# Designing an antibody against a Pseudomonas response regulator

A tyrosine in a loop between two helices marks the site studied here, on a DNA-binding response regulator from an unclassified Pseudomonas. Nearby helices present leucines, a phenylalanine and several charged side chains. The binder is an antibody Fv.

Target, possibly one domain of the protein: MQEREHTRKRPGRTTPREFEVLKLVLLGYSNKDIAQQLGISDYTARDHVSALLKKNQVKNRAQLIALHVSGSRKKKLEHPYI

Starting design: VH: QVQLQESGPGLVKPSETLSLTCTVSGGSVSAKYNYWGWIRQPPGKGLEWIGSIDSSRSTNYNPSLKSRVTISVDTSKNQFSLKMNSMTAADTAVYYCARLIGQVPGGILNPLTLGIDYWGQGTLVTVSS VL: QSALTQPPSVSGAPGQRVAISCTGSSALINGDTLVHWYQQLPRTAPKLLIYGEFLRDSGVPDRFSGSQSGTSASLVITGLQPEDEADYFCQSVDSSTLVTVFGTGTKVTVL

Predicted structure:
Amino acid sequence: MQEREHTRKRPGRTTPREFEVLKLVLLGYSNKDIAQQLGISDYTARDHVSALLKKNQVKNRAQLIALHVSGSRKKKLEHPYI
Amino acid sequence: QVQLQESGPGLVKPSETLSLTCTVSGGSVSAKYNYWGWIRQPPGKGLEWIGSIDSSRSTNYNPSLKSRVTISVDTSKNQFSLKMNSMTAADTAVYYCARLIGQVPGGILNPLTLGIDYWGQGTLVTVSS
Amino acid sequence: QSALTQPPSVSGAPGQRVAISCTGSSALINGDTLVHWYQQLPRTAPKLLIYGEFLRDSGVPDRFSGSQSGTSASLVITGLQPEDEADYFCQSVDSSTLVTVFGTGTKVTVL
Repeated sequence: MQEREHTRKRPGRTTPREFEVLKLVLLGYSNKDIAQQLGISDYTARDHVSALLKKNQVKNRAQLIALHVSGSRKKKLEHPYI
Repeated sequence: QVQLQESGPGLVKPSETLSLTCTVSGGSVSAKYNYWGWIRQPPGKGLEWIGSIDSSRSTNYNPSLKSRVTISVDTSKNQFSLKMNSMTAADTAVYYCARLIGQVPGGILNPLTLGIDYWGQGTLVTVSS
Repeated sequence: QSALTQPPSVSGAPGQRVAISCTGSSALINGDTLVHWYQQLPRTAPKLLIYGEFLRDSGVPDRFSGSQSGTSASLVITGLQPEDEADYFCQSVDSSTLVTVFGTGTKVTVL
């Protein structure tokens, strides 16, 4: 049972470690790359990303990135080909 | 959690070679999309980028220093190093090691961004006879 | 060669707003090249303040903000505090050479 989502209704501020993880998420790093960058396990990196998703009230990494990046900084479709 | 510490001599004679080492803890010099760099700051002056090396050992040097500079990595010790030949009094500065972090190719942020998210505390190198 | 130019100094009273400009060529500042900012307190190493134009690093108060337009970037400090007295450097990567370039630096003085 995934109990953490329903029982954790406190305002969480982003910890220093979570800011480090957020920075790597915004730069496109996978959980494995984050783990290598920070010298932590893949499992621990996944937990940090999950905590960021909860604290920012978003469903996935793409929404997390979009929340923190203005539209002018997102990669634009140069030439969508049909 | 990543920490960087410079080590090496604080005094170098003119014409000799400076050799500095940066020890990395809390991370790996082999990490993808990381660049390990050296920056210097003459007393009372601004910051000058010296160069960097990545996990594939590709280097990128300041063109004005390129002929005198070698940056290398020792993965077994989790260290990277700077050698600078033919030191003169103009090379007296605080030397910083640093991690430059780049974007993963194909990421949402555009373009490739090389910010310096960790700095060593710096080591003063004086060039004097 | 390519340079990022900053005013040598700016000053303000506590509580006021100061802005630091960083200007360069289109190879140094453009829509594809993001500017970073560093704070250097007296006799200490620089530390990352703003990355990717406007993103604050860990522990940076929200009174610091960054923006960029055209070939210019700006760091704004609102509600100026005595501890903000430091040197501030912008930085980018030359898009043609991939060489890292620092701005000339700005001393912020709190009156």

All structures and binding effects here are computed, and none has been tested by experiment. Numbering is sequential along each chain. Binder residues are marked heavy or light, and unmarked residues belong to the target. Each trial modifies the working design, the best one so far.

## Trial 1

Heavy G102, in CDR-H3, hydrogen-bonds to Y29 through its backbone, and light L55, in CDR-L2, packs against L26. Does heavy G102W + light L55T impair predicted binding?

Yes, binding is predicted to suffer, and the variant has no reliable placement on the target. Tryptophan may crowd the loop, or threonine may cover L26 poorly. The starting design stays.

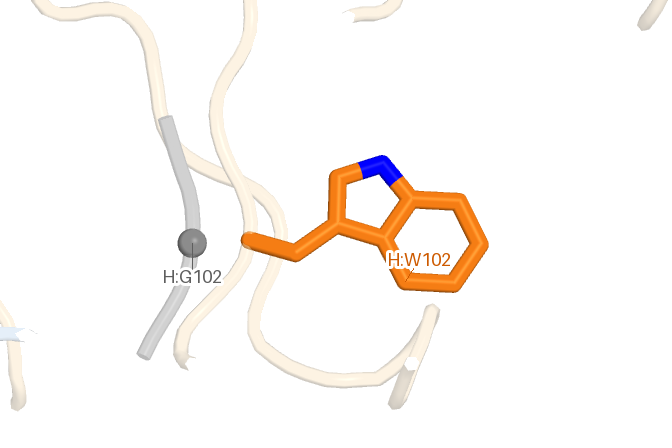
Heavy G102W, with no target residue near enough to draw; close-ups show old side chains in gray, new ones in orange and target residues in blue. Only one of the repeated predictions is pictured each time, with dashes for its possible hydrogen bonds; the text goes by what most predictions agree on, which may be fewer bonds.

## Trial 2

Heavy A31, in CDR-H1, grazes Q37. Heavy D117 (CDR-H3) and light D57 (CDR-L2) both form salt bridges with K23, while light S58 rests on F19. Explain whether heavy A31P + heavy D117Q + light D57Y + light S58V gains or loses predicted affinity.

It loses predicted affinity and is dropped. No convincing complex emerges. Removing both acidic partners of K23 is a plausible cause, though the four substitutions cannot be separated.

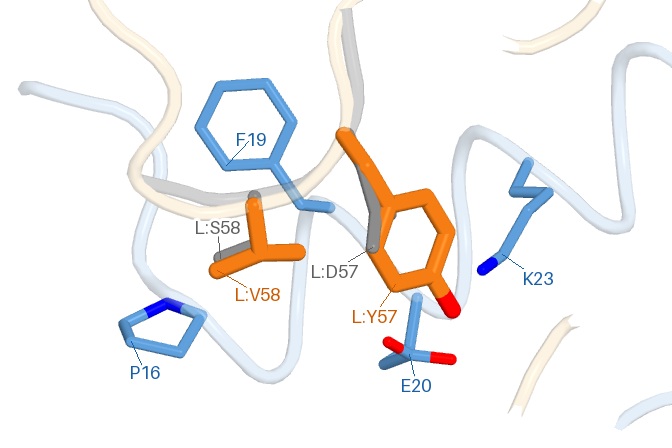
Light S58V + D57Y, laid onto the earlier pose beside P16, F19, E20 and K23.

## Trial 3

Heavy Y33, in CDR-H1, packs against Y29. True or false: heavy Y33I changes predicted binding very little.

False; predicted binding deteriorates, and the docking becomes uncertain. In this pose, the shorter isoleucine may be unable to replace the contact between two tyrosines. The working design is unchanged.

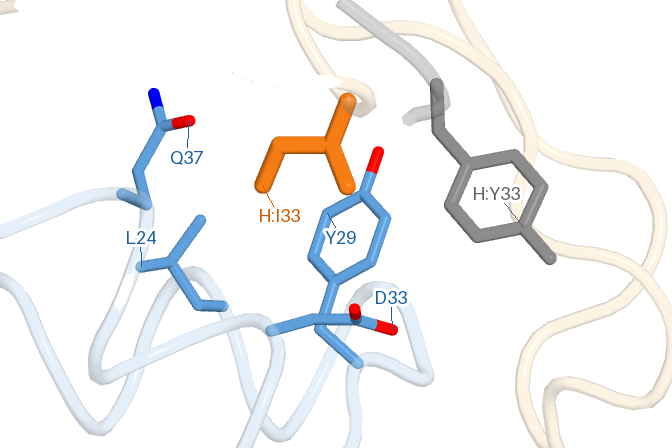
Heavy Y33I near L24, Y29, D33 and Q37.

## Trial 4

Heavy Y118, at the end of CDR-H3, hydrogen-bonds to E20. Light Y51, a framework residue, lies against K23, light L55 against L26 and light S58 against F19. Good or bad for predicted binding: heavy Y118H + light Y51Q + light L55F + light S58I?

Good, by a large predicted margin, and this becomes the working design. Light F55 spans F19, L22, K23 and L26, and light I58 packs on P16 and F19. Heavy H118 and light Q51 make only glancing contacts. The pose shifts, giving heavy K32 a salt bridge to D33 while breaking the bond from heavy G102 to Y29. Fuller coverage of the hydrophobic helix face probably helps, but credit belongs to the set.

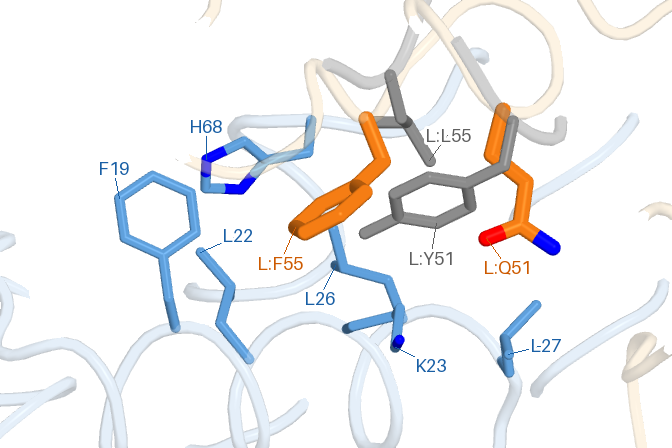
Light L55F + Y51Q with F19, L22, K23, L26, L27 and H68.

## Trial 5

Heavy P111, in CDR-H3, has no lasting contact with the target. Is predicted binding lower or higher after heavy P111L?

Much lower in the model, so the proline stays. Leucine finds no steady partner either, but the pose moves. Heavy Y33 and heavy G102 gain backbone bonds to Y29, while heavy V104 loses its bond to L27 and heavy K32 its salt bridge. Replacing a rigid proline may reshape the loop, an indirect effect.

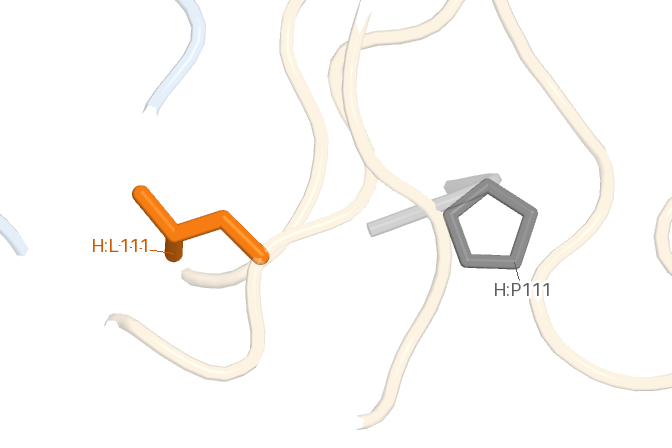
Heavy P111L, with the old binder laid onto the new pose and no target residue near enough to draw.

## Trial 6

Heavy Q103, in CDR-H3, packs on L27 and L77, and light I58 on P16 and F19. Light G31, in CDR-L1, brushes R73 and K76, and light Q51 brushes K23 and L27. Rate heavy Q103I + light G31D + light Q51Y + light I58S for predicted binding.

Very harmful, most likely, and not kept. The binder has no dependable pose. Two substitutions undo part of trial 4, which may matter, but the other two could equally be responsible.

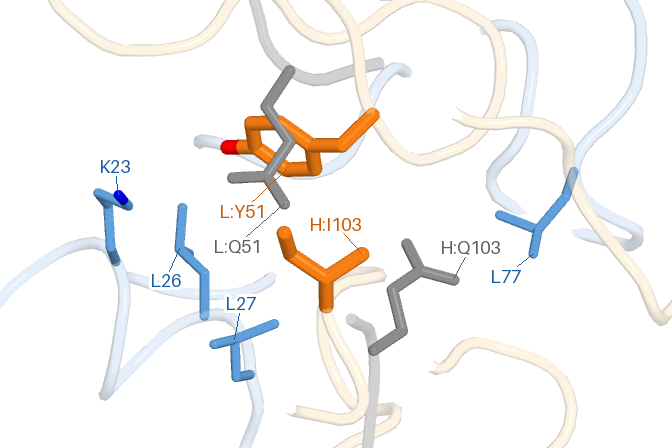
Heavy Q103I + light Q51Y near K23, L26, L27 and L77.

## Trial 7

Heavy P111 still lacks a steady partner, and light F54, in CDR-L2, packs on L26 and V69. Does heavy P111L + light F54S impair predicted binding?

No, it improves predicted binding, and both substitutions enter the working design. Light S54 hydrogen-bonds to the backbone of H68, and heavy L111 grazes R73 and K76. The pose shifts, with heavy Y33 and heavy G102 bonding to Y29 as in trial 5.

Only the serine distinguishes this variant from that one, so it makes the difference when leucine is present. A small polar side chain may let CDR-L2 settle against the target backbone. Serine alone is untested.

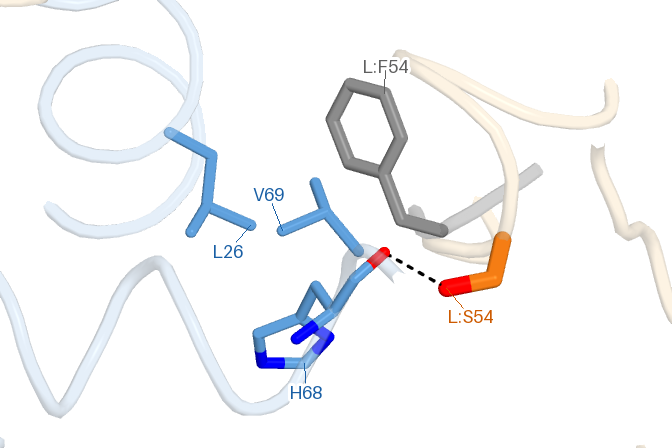
Light F54S beside L26, H68 and V69.

## Trial 8

Heavy Q103 now packs against G28 and Y29. Explain whether heavy Q103F gains or loses predicted affinity.

It loses a great deal of predicted affinity and is discarded, with no trustworthy pose remaining. Since G28 has no side chain, this surface is largely polar backbone, which may suit a flexible amide better than a rigid ring.

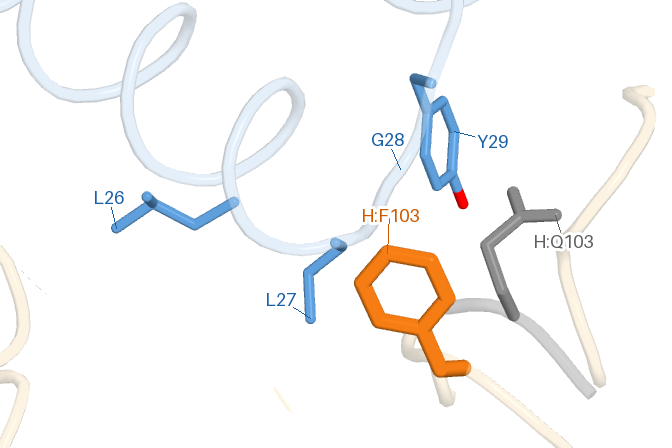
Heavy Q103F near L26, L27, G28 and Y29.

## Trial 9

In CDR-H3, heavy I108 packs on S30, and heavy L109 on G28 and I65. True or false: heavy I108E + L109M changes predicted binding very little.

False; predicted binding weakens, and the pair is rejected. Neither new side chain holds a contact. The binder shifts, gaining contacts with E20 and D33 but losing two backbone bonds to Y29. The branched hydrophobic pair may anchor the loop better than a charge and a flexible methionine do.

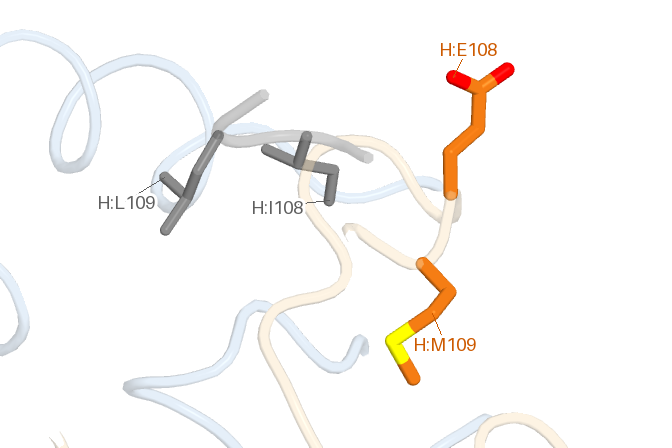
Heavy I108E + L109M, with the old binder laid onto the new pose and no target residue near enough to draw.

## Trial 10

Light F55 packs against F19, L22, K23, L26 and H68. Good or bad for predicted binding: light F55Y?

Very bad, the model predicts, so phenylalanine stays. Tyrosine keeps those contacts except K23, and light N30 loses its backbone bond to R73. Placing a hydroxyl in a largely nonpolar patch may be costly, although the contact changes look modest for so large a drop.

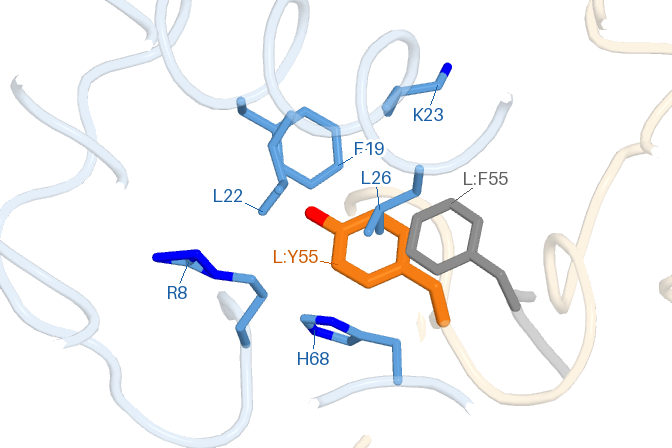
Light F55Y among R8, F19, L22, K23, L26 and H68.

## Trial 11

Heavy Q103 lies against G28 and Y29. Light E53, in CDR-L2, packs on V69, hydrogen-bonds to S70 and its backbone, and forms a salt bridge with R73. Is predicted binding lower or higher after heavy Q103W + light E53N?

Far lower by prediction, with no settled pose, so neither is kept. Tryptophan may repeat the difficulty of trial 8, while the shorter, neutral asparagine cannot form the salt bridge. Either could suffice.

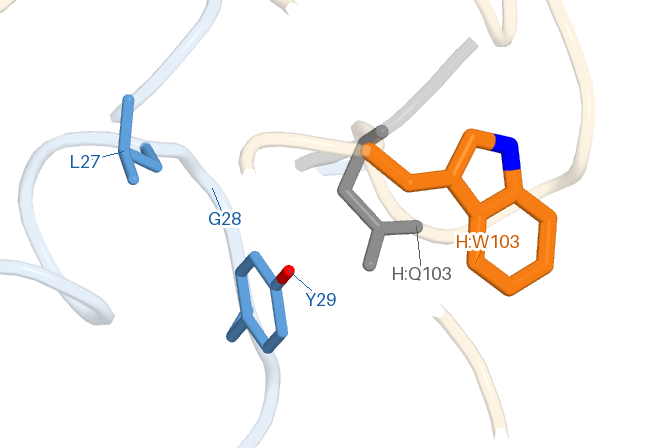
Heavy Q103W near L27, G28 and Y29.

## Trial 12

Light G52, at the start of CDR-L2, just reaches H68, and light D57 pairs with K23. Rate light G52L + D57N for predicted binding.

Strongly harmful, most likely, and the working design stands. Light L52 packs on L26 and L27, but light N57 has no steady contact. The pose shifts, and heavy Y33 and heavy Q103 lose contacts. The added bulk may displace the binder, or the lost charge may loosen it.

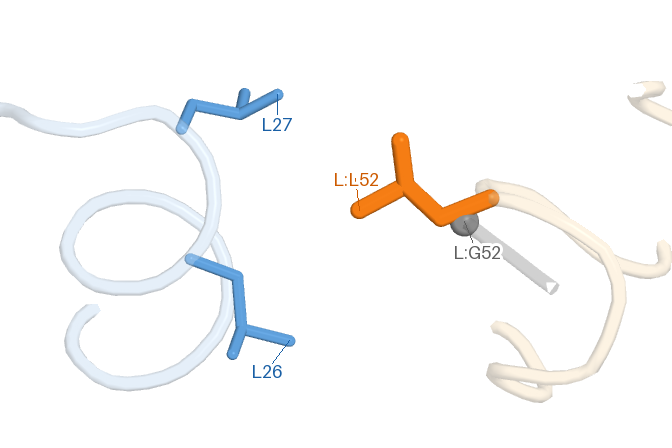
Light G52L against L26 and L27.

## Trial 13

Heavy Y33 now packs on Y29 and D33 and makes a backbone hydrogen bond to Y29. Does heavy Y33I impair predicted binding here?

No, predicted binding improves, and the substitution is carried forward. Isoleucine packs on Y29, D33 and Q37, though without the backbone bond. The same substitution fares worse in trial 3, but the pose has since shifted twice. A compact side chain apparently fits this arrangement better, so a rejected substitution can merit another try.

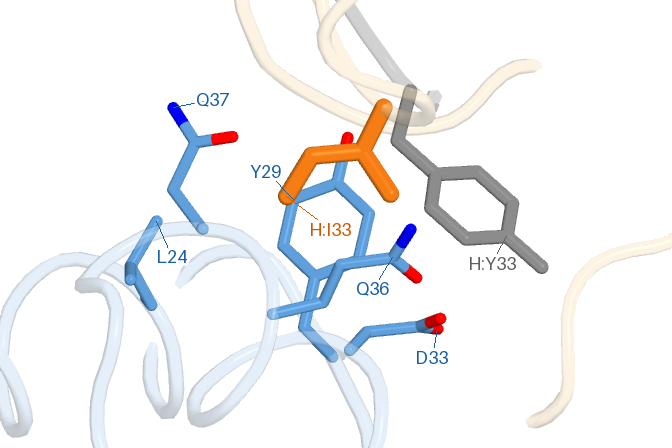
Heavy Y33I with L24, Y29, D33, Q36 and Q37.

## Trial 14

Heavy R99, in CDR-H3, skims Q37, and light N30, in CDR-L1, bonds to R73 through its backbone. Light E53 engages V69, S70 and R73, and light D57 pairs with K23. Explain whether heavy R99Y + light N30Y + light E53L + light D57R gains or loses predicted affinity.

It loses predicted affinity sharply and is set aside. No credible pose is found. Removing two salt bridges and putting a positive charge near K23 probably contribute, though no single cause is isolated.

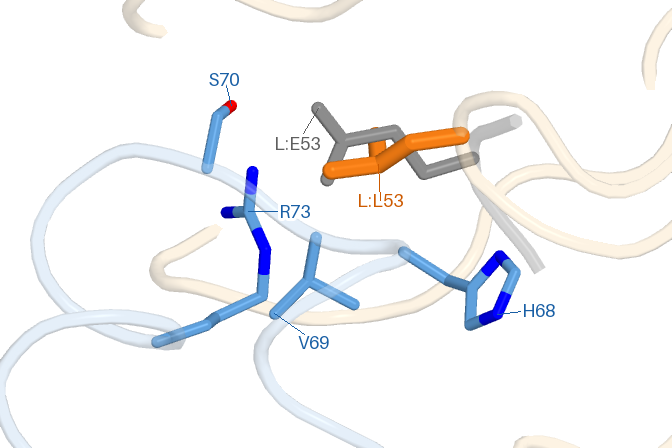
Light E53L, laid onto the earlier pose beside H68, V69, S70 and R73.

## Trial 15

Light R56, in CDR-L2, makes only faint contact with F19. True or false: light R56K changes predicted binding very little.

True. Lysine preserves both the positive charge and the faint contact, which likely explains the similar prediction. The working design keeps arginine.

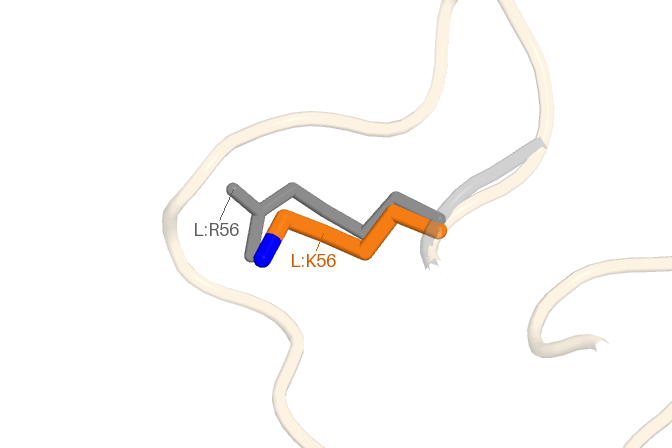
Light R56K, with no target residue near enough to draw.

## Trial 16

Light R56 still only skims F19. Good or bad for predicted binding: light R56W?

Bad, with a large predicted loss, so arginine remains. Tryptophan also just skims F19, so its own contact explains little. Elsewhere, heavy I33 and light T33 gain backbone bonds, but light E53 and light N30 lose their links to R73, and light L34 leaves V69. A bulky neutral ring may disturb the light-chain loops in a way lysine does not.

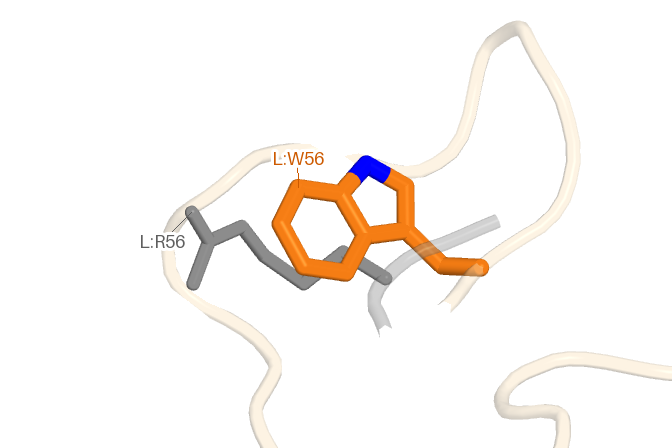
Light R56W, with no target residue near enough to draw.

## What the target wants

The best design comes from trial 13 and carries heavy Y33I + P111L + Y118H and light Y51Q + F54S + L55F + S58I. It is predicted to bind far better than the starting design, with a confidently modeled interface.

Final design: VH: QVQLQESGPGLVKPSETLSLTCTVSGGSVSAKINYWGWIRQPPGKGLEWIGSIDSSRSTNYNPSLKSRVTISVDTSKNQFSLKMNSMTAADTAVYYCARLIGQVPGGILNLLTLGIDHWGQGTLVTVSS VL: QSALTQPPSVSGAPGQRVAISCTGSSALINGDTLVHWYQQLPRTAPKLLIQGESFRDIGVPDRFSGSQSGTSASLVITGLQPEDEADYFCQSVDSSTLVTVFGTGTKVTVL

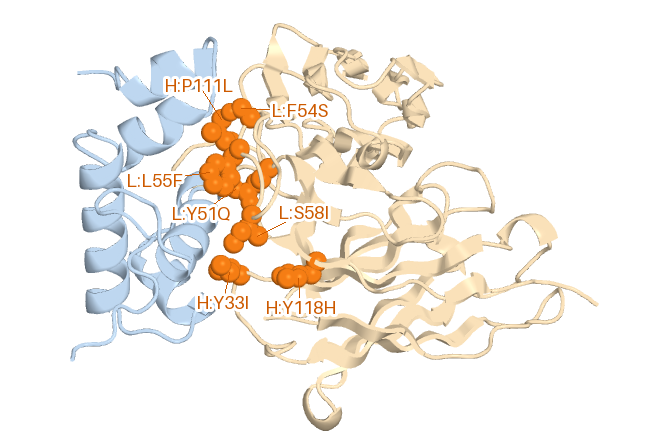
The final complex, with the target in pale blue, the binder in pale orange and side chains that differ from the start as orange spheres.

The predictions favor hydrophobic cover for the patch of F19, L22 and L26, supplied by light F55 with light I58 alongside. Around it they favor acids, with light D57 facing K23 and light E53 facing S70 and R73, although these are only ever replaced alongside other residues. With heavy L111 present, they prefer a small hydrogen-bonding serine at light 54, by the H68 backbone.

Around Y29, the favored arrangement has compact heavy I33, heavy G102 bonding through its backbone, flexible polar heavy Q103, and hydrophobic heavy L109 reaching G28 and I65.

The predictions argue against aromatic rings at heavy 103, a hydroxyl on the ring at light 55, tryptophan in place of the positive residue at light 56, and combinations that strip K23 or R73 of their acidic partners.